# Designing a minibinder against acyl-CoA thioesterase

This site on acyl-CoA thioesterase posed a twofold chemical problem. An exposed strand offered backbone groups for hydrogen bonding, while the helix beside it mixed leucines and methionines with charged side chains. A binder had to cover the greasy surface without leaving the polar groups unsatisfied. All structures and outcomes here are computed predictions, plausible but untested by experiment.

Target sequence: MSARELTLQFLAEPADVNFGGKVHGGMVMKWIDQAGYACAAGWCGGYAVTVYVGGIRFLRPIQIGQLVEVHAKVIHTGTTSMHLAVDVYSRHPTDPERRKTTHCIIIFVAMDEQGKPTPVPQWQPVSENDLQLQQYAKKLMALREELDKEMRQHM

Starting binder, 87 residues: MKLKEKREIKRKNSLSFSDLVSFLSEKFPDHEYHFFLFPEIKEGPGILMEFSDGYVFIYYLKESIYLFFFDNNKNKEVVFKFIEELQ

Computed backbone of the complex, before any changes:
């Protein structure tokens, strides 16, 4: 059975930060991609590639020594694609309350050995929250399509 | 969204896409970002930044950075100057 979700946890390290002592936005992106890939690969049972990361707001900075939690879950499936919601939380290790620092939708496409898109197991929403997340994922797809249309006209 | 202006900045250094994301997120916090990754093509990645009055798309290529300004975004000059100074 393919797992729908997973969580990574780790401490933010000195190598993760800029001169201001705060985690780079680029590093947060890498964590999102790693958690998303692990979740997507586990869902489809094979290799997957990232094609889109959207709806990202950097809500709060993450500091050295904070415990980071990255939670990824499947919220929509196309024929060969997997849309995942990824939430990043942080907290001081001694603070029982975590706070969300980033939320996004990341899209992976499953690939076969020849590098061609291949079908994925289908996921169906269960809760009202799942339905809302699926609808949001569809809204972001529409934004991506609109940008592609404009870019093709001017590239 | 409607494209209003396109600008080009010639790259003078090898600043990574990840570094660019870090600098942008520091300078323009509390904005929504969308990252377009094109693994099957030779062109670079892109960043769409959402402002209250429009969008800025940054297309990060090997020799040039292209900025596409959509709608009547009041932040276009601030974004352009910031990216230009990173070079």
């Amino acid at each position: 059975m393919s797992a729908r979700e997973l969580t990574l946890q780790f401490l933010a390290e000195p190598a993760d930060v800029n001169f201001g002592g705060k985690v780079h936005g680029g590093m947060v992106m890498k964590w999102i991609d790693q958690a998303g890939y692990a979740c997507a690969a586990g869902w489809c049972g094979g290799y997957a590639v990232t094609v889109y990361v959207g709806g990202i707001r950097f809500l709060r900075p993450i500091q050295i020594g904070q415990l980071v939690e990255v939670h990824a879950k499947v919220i929509h499936t196309g024929t060969t694609s997997m849309h995942l919601a990824v939430d990043v939380y942080s907290r001081h290790p001694t603070d029982p309350e975590r706070r969300k620092t980033t939320h996004c939708i990341i899209i992976f496409v499953a690939m076969d050995e020849q590098g061609k898109p291949t079908p994925v197991p289908q996921w169906q929403p269960v809760s009202e929250n799942d339905l809302q997340l699926q609808q949001y994922a569809k809204k972001l797809m529409a934004l991506r399509e609109e940008l592609d249309k404009e870019m093709r006209q001017h590239m | 969204m409607k494209l209003k202006e396109k600008r080009e900045i010639k790259r003078k250094n090898s600043l990574s896409f990840s570094d660019l994301v870090s600098f942008l997120s520091e300078k323009f916090p509390d904005h929504e970002y969308h990252f377009f990754l094109f693994p099957e093509i030779k062109e670079g990645p892109g960043i769409l930044m959402e402002f209250s009055d429009g969008y800025v798309f940054i297309y990060y290529l090997k020799e040039s950075i292209y900025l596409f300004f959509f709608d009547n975004n009041k932040n276009k000059e601030v974004v352009f100057k910031f990216i230009e100074e990173l070079q």

The binder laid its second strand along target V53 to I56 and rested its sheet against the target helix bearing L143, L147 and M151. Each variant was made from the current lead, initially the starting design, and compared with it. Mutations always refer to the binder.

## The pairing strand and its following loop

The first variant, L37P, changed a loop leucine that lay against target T50 and V51. It was predicted to improve binding and became the current lead. Proline kept both contacts, while binder L3 gained a backbone hydrogen bond and packing with target E150, and binder F35 reached target F58. Proline restricts the backbone, so it may have steadied the end of the pairing strand.

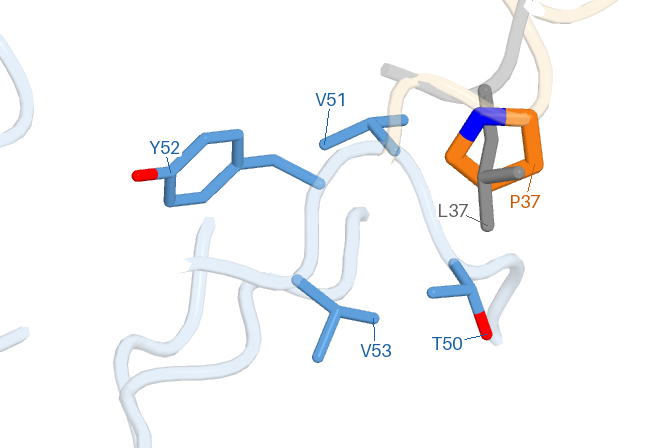
L37P beside target T50, V51, Y52 and V53, with the old side chain gray, the new one orange and target residues blue. In every panel, a dashed line is a polar contact in that particular model; only those that persist from model to model count as bonds in the text.

E40F replaced a glutamate, farther along the loop, that only grazed target R152. Predicted binding was essentially unchanged, and the mutation was not kept. The ring settled against target R144, a contact that apparently added little.

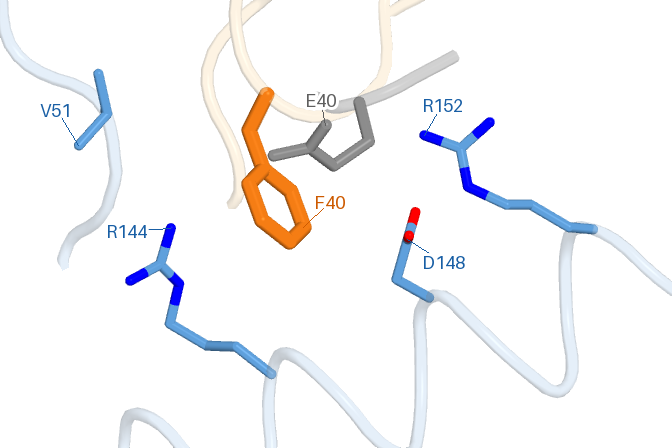
E40F with target V51, R144, D148 and R152.

Y33F removed the hydroxyl from a strand tyrosine that paired through its backbone with target G55 and I56 and packed against I56 and F58. The model predicted impaired binding, so the lead stood. The pairing survived, but the ring no longer packed on target I56, and binder F35 lost target F58. Looser packing in this background may explain the result.

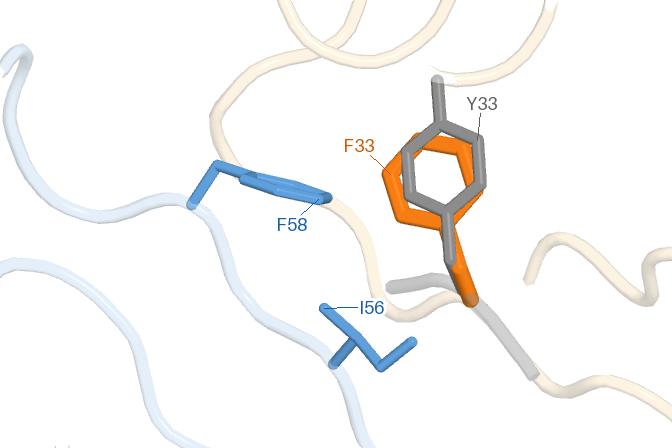
Y33F with target I56 and F58.

## Aromatic side chains across the strand and helix

K2H/F36Y/F70R altered a terminal lysine that brushed target E150, a strand phenylalanine lying against target Y52, R144 and L147, and a sheet phenylalanine on target L147 and E150. Binding was predicted to stay about the same, and the lead was retained. Binder Y36 kept the old contacts, H2 made a backbone hydrogen bond to target E150, and R70 found no stable partner. Either the ring at binder position 70 was dispensable or the other changes offset its loss.

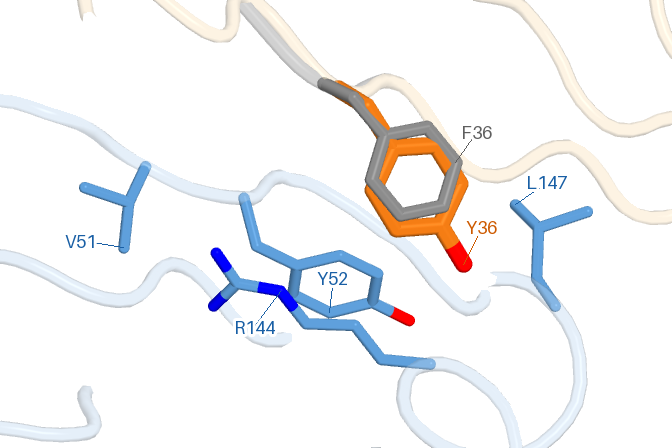
F36Y with target V51, Y52, R144 and L147.

S22P/Y33A/F35Y changed a helix serine hydrogen-bonded to target H24 and G26, the tyrosine on target I56 and F58, and a phenylalanine nestled among target M29, V53, I56 and F58. This combination was predicted to impair binding and was dropped. Proline lost the serine's hydrogen bonds, alanine could not reach target F58, and binder Y35 touched only target V53. A hydroxyl may suit that nonpolar patch poorly, although any of these losses could have contributed.

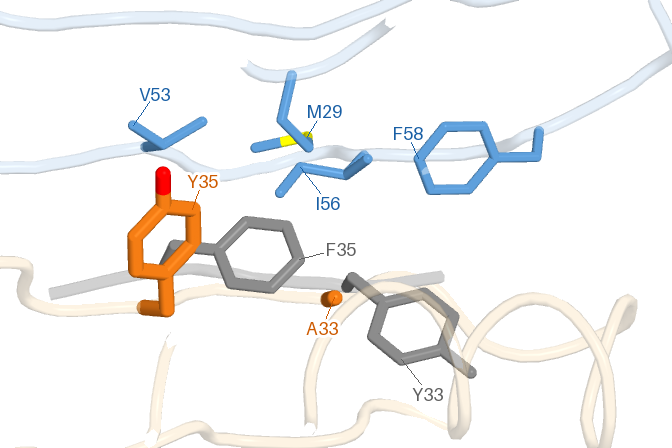
F35Y and Y33A with target M29, V53, I56 and F58.

Y33L put a branched aliphatic side chain in place of the tyrosine over target I56 and F58. A large impairment of binding was predicted, and the lead stayed. Leucine kept the same partners, so its local contacts did not explain the result. Elsewhere, binder L3 lost target E150 and binder S22 lost its hydrogen bond to target H24, suggesting that a flat ring here helped position the whole binder.

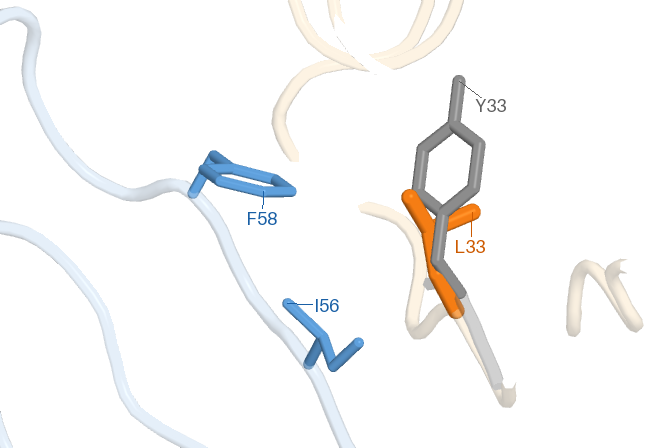
Y33L with target I56 and F58.

S22G/F36L/F57L shrank the serine at target H24 and G26, the ring on target Y52, R144 and L147, and a sheet ring on target L147 and M151. The variant was predicted to leave binding much as it was and was not adopted. Glycine barely met the target, binder L36 lost target R144, and binder L57 kept only target M151. New contacts from binder I41 to target M155 and binder F70 to target M151 may have compensated.

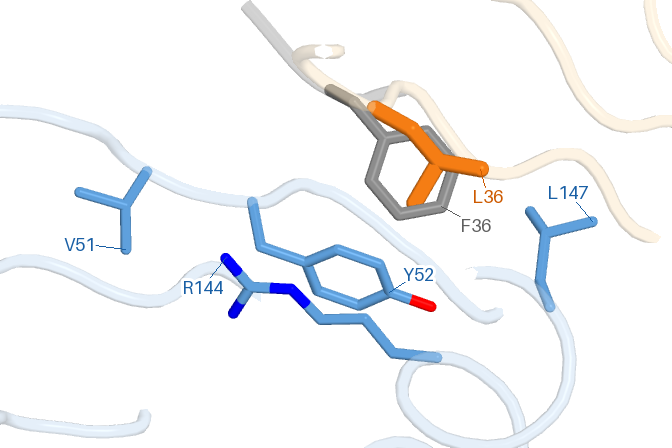
F36L with target V51, Y52, R144 and L147.

K2Y/H34K/F57L changed the lysine near target E150, the ring on target L147 and M151, and a strand histidine. That histidine hydrogen-bonded to target Y52 and the G55 backbone and packed against target Y52, G54 and L143. The variant was predicted to impair binding severely and was discarded. No reliable bound arrangement emerged. Since F57L had been tolerated in the preceding combination, a long, charged lysine in the histidine's snug position was a plausible cause, but K2Y could not be excluded.

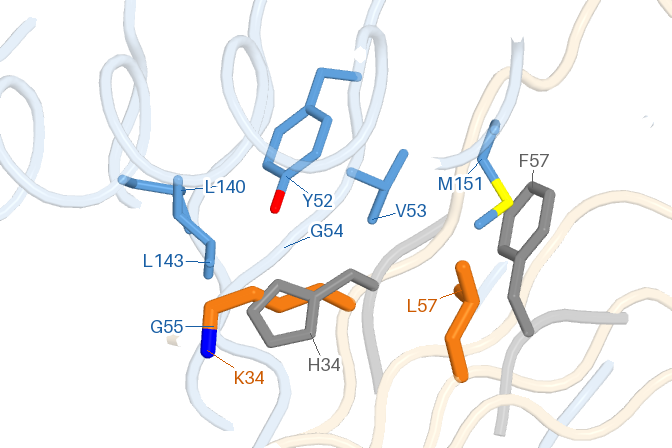
H34K and F57L with target Y52, V53, G54, G55, L140, L143 and M151.

## The loops and the amino terminus

F28Y/Y33F/E40F combined a change at a loop phenylalanine lacking steady target contact with changes at the tyrosine on target I56 and F58 and the glutamate near target R152. Together they were predicted to improve binding, and this variant became the current lead. Binder Y28 made no lasting contact, and F33 kept the strand pairing and target F58. Binder F40 now lay against target D148, M151 and M155, and binder F70 also reached M151. Methionines pack well against aromatic rings, which may explain the gain. However, neither Y33F nor E40F had helped alone and F28Y was never isolated, so the credit belonged to the combination.

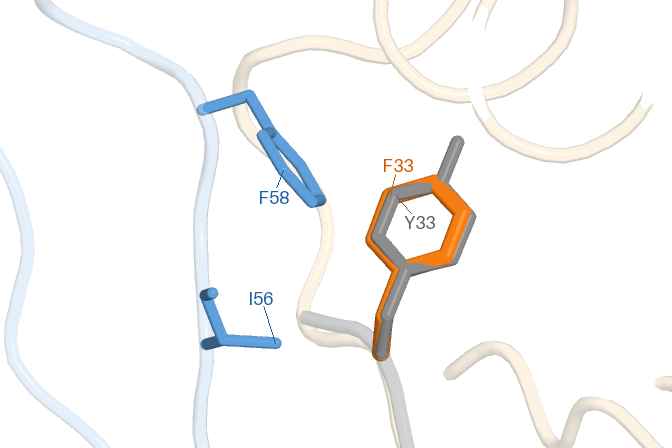
Y33F with target I56 and F58.

M1E replaced the terminal methionine, which packed against target E146 and L147 and made a backbone hydrogen bond to E146. Predicted binding was greatly impaired, and the lead was kept. The new glutamate sat close to target E146, and binder L3 lost its hold on target E150. Repulsion between like charges, together with lost nonpolar packing, probably unseated the terminus.

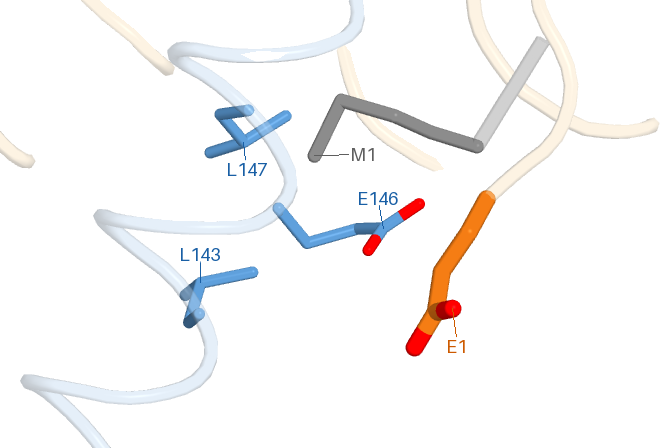
M1E with target L143, E146 and L147.

F38E introduced a charge at a loop phenylalanine that only skimmed target T50. It was predicted to impair binding and was set aside. Glutamate made no stable target contact, and binder F40 came away from target M151 and M155. The original ring may therefore have supported the loop that presented its neighbor.

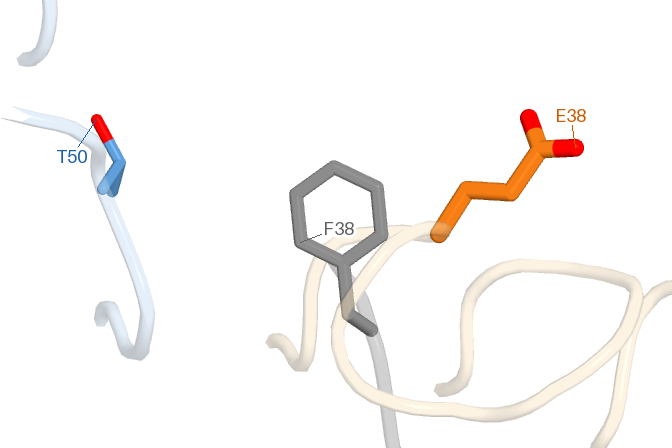
F38E with target T50.

## The central strand and its neighbors

F35L trimmed the ring seated among target M29, V53, I56 and F58. The prediction was impaired binding, so phenylalanine remained. Leucine preserved the backbone pairing with target V53 but packed only against M29 and I56. Binder F36 also lost target R144, and binder F40 lost both target methionines. The smaller side chain probably underfilled the patch and let the adjoining segment shift.

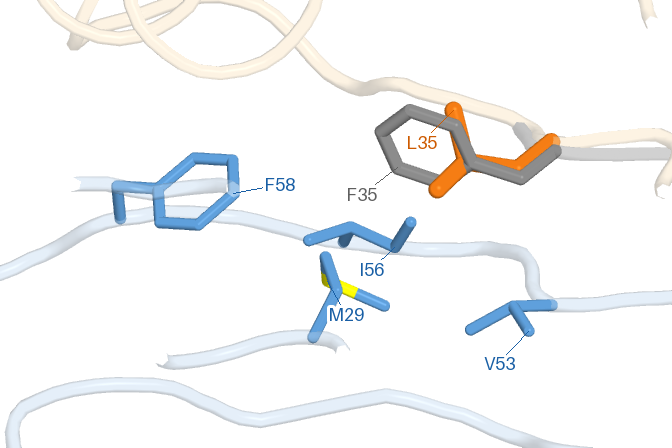
F35L with target M29, V53, I56 and F58.

F33Y/F36I/F40M changed the rings on target F58, on target Y52, R144 and L147, and on target D148, M151 and M155, respectively. The model expected this set to impair binding, and it went no further. The restored tyrosine kept the same contacts, but isoleucine only brushed the target and methionine found no steady partner. The lost helix packing apparently outweighed a new salt bridge between binder D30 and target R57.

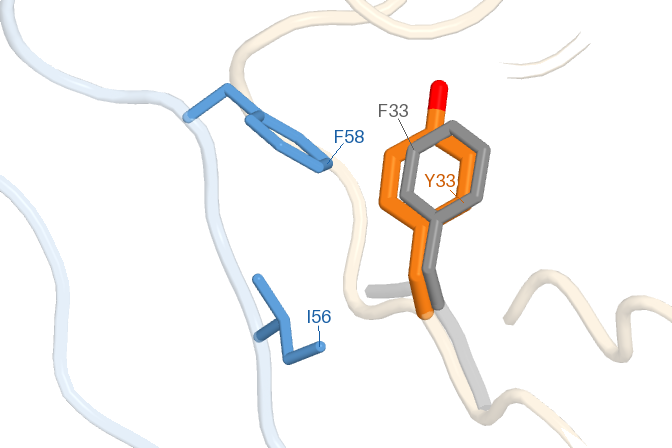
F33Y with target I56 and F58.

D30G/E32D/H34S altered a loop aspartate touching target R57 and L59, a glutamate against target G55 and R57, and the histidine at target Y52, G54 and L143. Binding was predicted to be strongly impaired, leaving the lead in place. Binder G30 bonded to the backbone of target F58, and binder D32 formed a salt bridge with target R57. Serine still hydrogen-bonded to target Y52 but no longer covered G54 or L143. The histidine's bulk may thus have mattered, though a more flexible loop could also have been responsible.

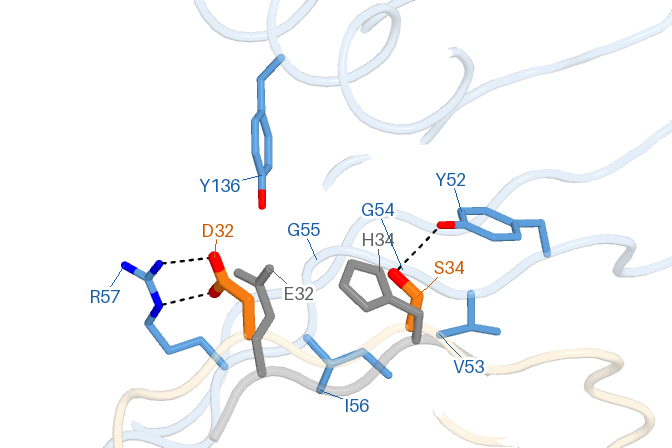
H34S and E32D with target Y52, V53, G54, G55, I56, R57 and Y136.

## Contacts spanning the site

S22R/F35L/F40M changed the serine at target H24 and G26, the ring in the patch around target I56, and the ring on target D148, M151 and M155. A large impairment of binding was predicted, and none was kept. Arginine lost the hydrogen bond to target G26, leucine again lost packing on target V53 and F58, and methionine merely grazed target V51 and R144. These losses probably compounded, since F35L alone had been less damaging.

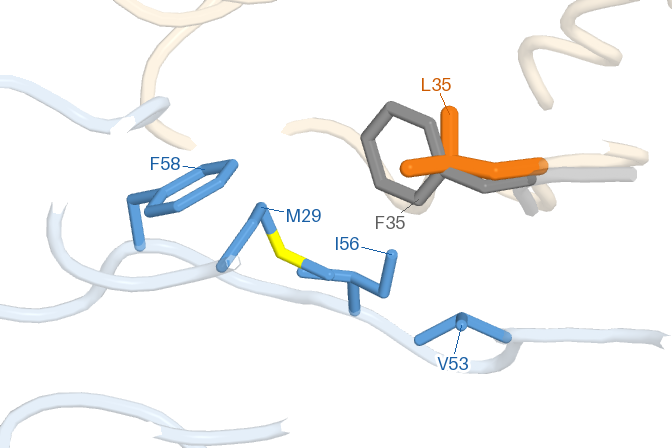
F35L with target M29, V53, I56 and F58.

M1E/L48F/F57Y changed the methionine on target E146 and L147, a sheet leucine on target L143 and L147, and the ring on target L147 and M151. It was predicted to impair binding sharply and was rejected. The model could not place the binder with confidence. M1E alone had been very damaging, so little could be inferred about the other mutations.

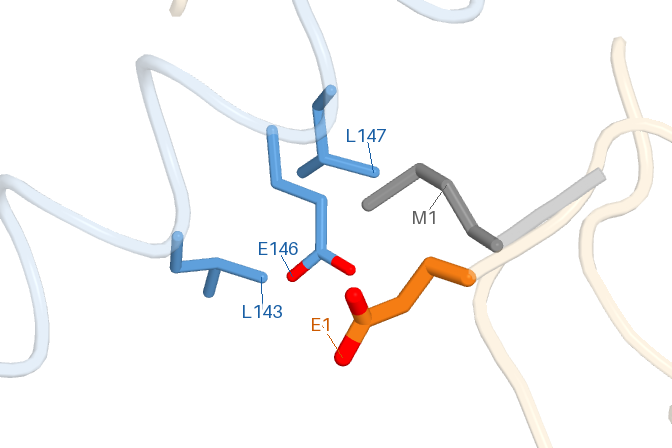
M1E with target L143, E146 and L147.

F35M/F36W/F40I replaced the phenylalanines in the patch around target I56, against target Y52, R144 and L147, and on target D148, M151 and M155. Here the prediction was greatly impaired binding, and the lead was unchanged. Tryptophan retained the old partners, but methionine lost packing on target V53 and F58, and isoleucine left the helix for target V51. The loss of the rings at binder positions 35 and 40 was the likeliest explanation, though no mutation was isolated.

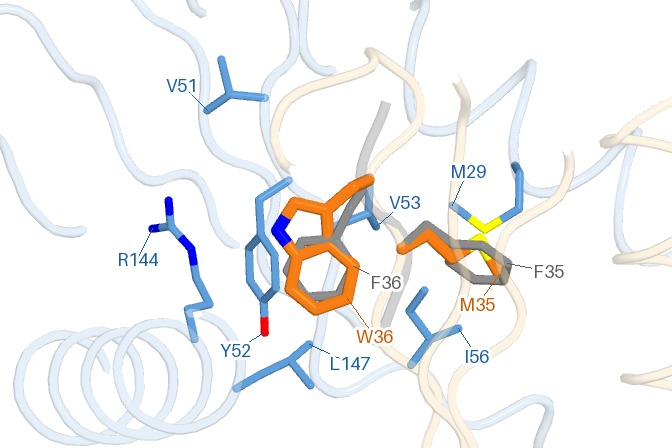
F35M and F36W with target M29, V51, Y52, V53, I56, R144 and L147.

## What the target asks of a binder

The best design carried F28Y/Y33F/L37P/E40F. It was predicted to bind far better than the starting design, through a confidently modelled interface.

Final sequence: MKLKEKREIKRKNSLSFSDLVSFLSEKYPDHEFHFFPFPFIKEGPGILMEFSDGYVFIYYLKESIYLFFFDNNKNKEVVFKFIEELQ

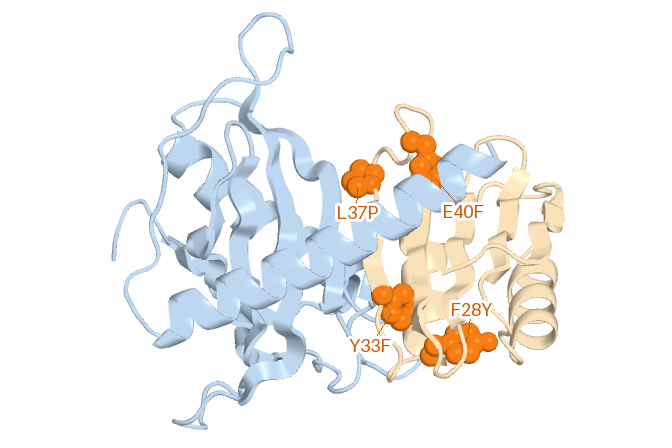
The final complex, with the target pale blue, the binder pale orange and side chains that differ from the start as orange spheres.

The predictions favored a binder strand paired with target V53, G55 and I56, carrying an aromatic ring at position 33 over target F58 and phenylalanine at 35 against target M29, V53, I56 and F58. Histidine at binder position 34 was favored between target Y52 and L143, although its replacements were tried only in combinations. Proline suited binder position 37, and F38 appeared to support the loop beyond it.

Along the target helix, the predictions favored nonpolar cover: binder M1 on target E146 and L147, binder L48 on target L143 and L147, and binder F40 on target M151 and M155, a placement that depended on the surrounding sequence. Binder positions 22, 36, 57 and 70 tolerated some substitutions in combination.

The changes to avoid, on these predictions, were acidic residues at binder positions 1 and 38 and leucine at 33 or 35. Every variant that replaced F40 with an aliphatic side chain also fared worse, and new salt bridges to target R57 did not rescue variants that gave up packing.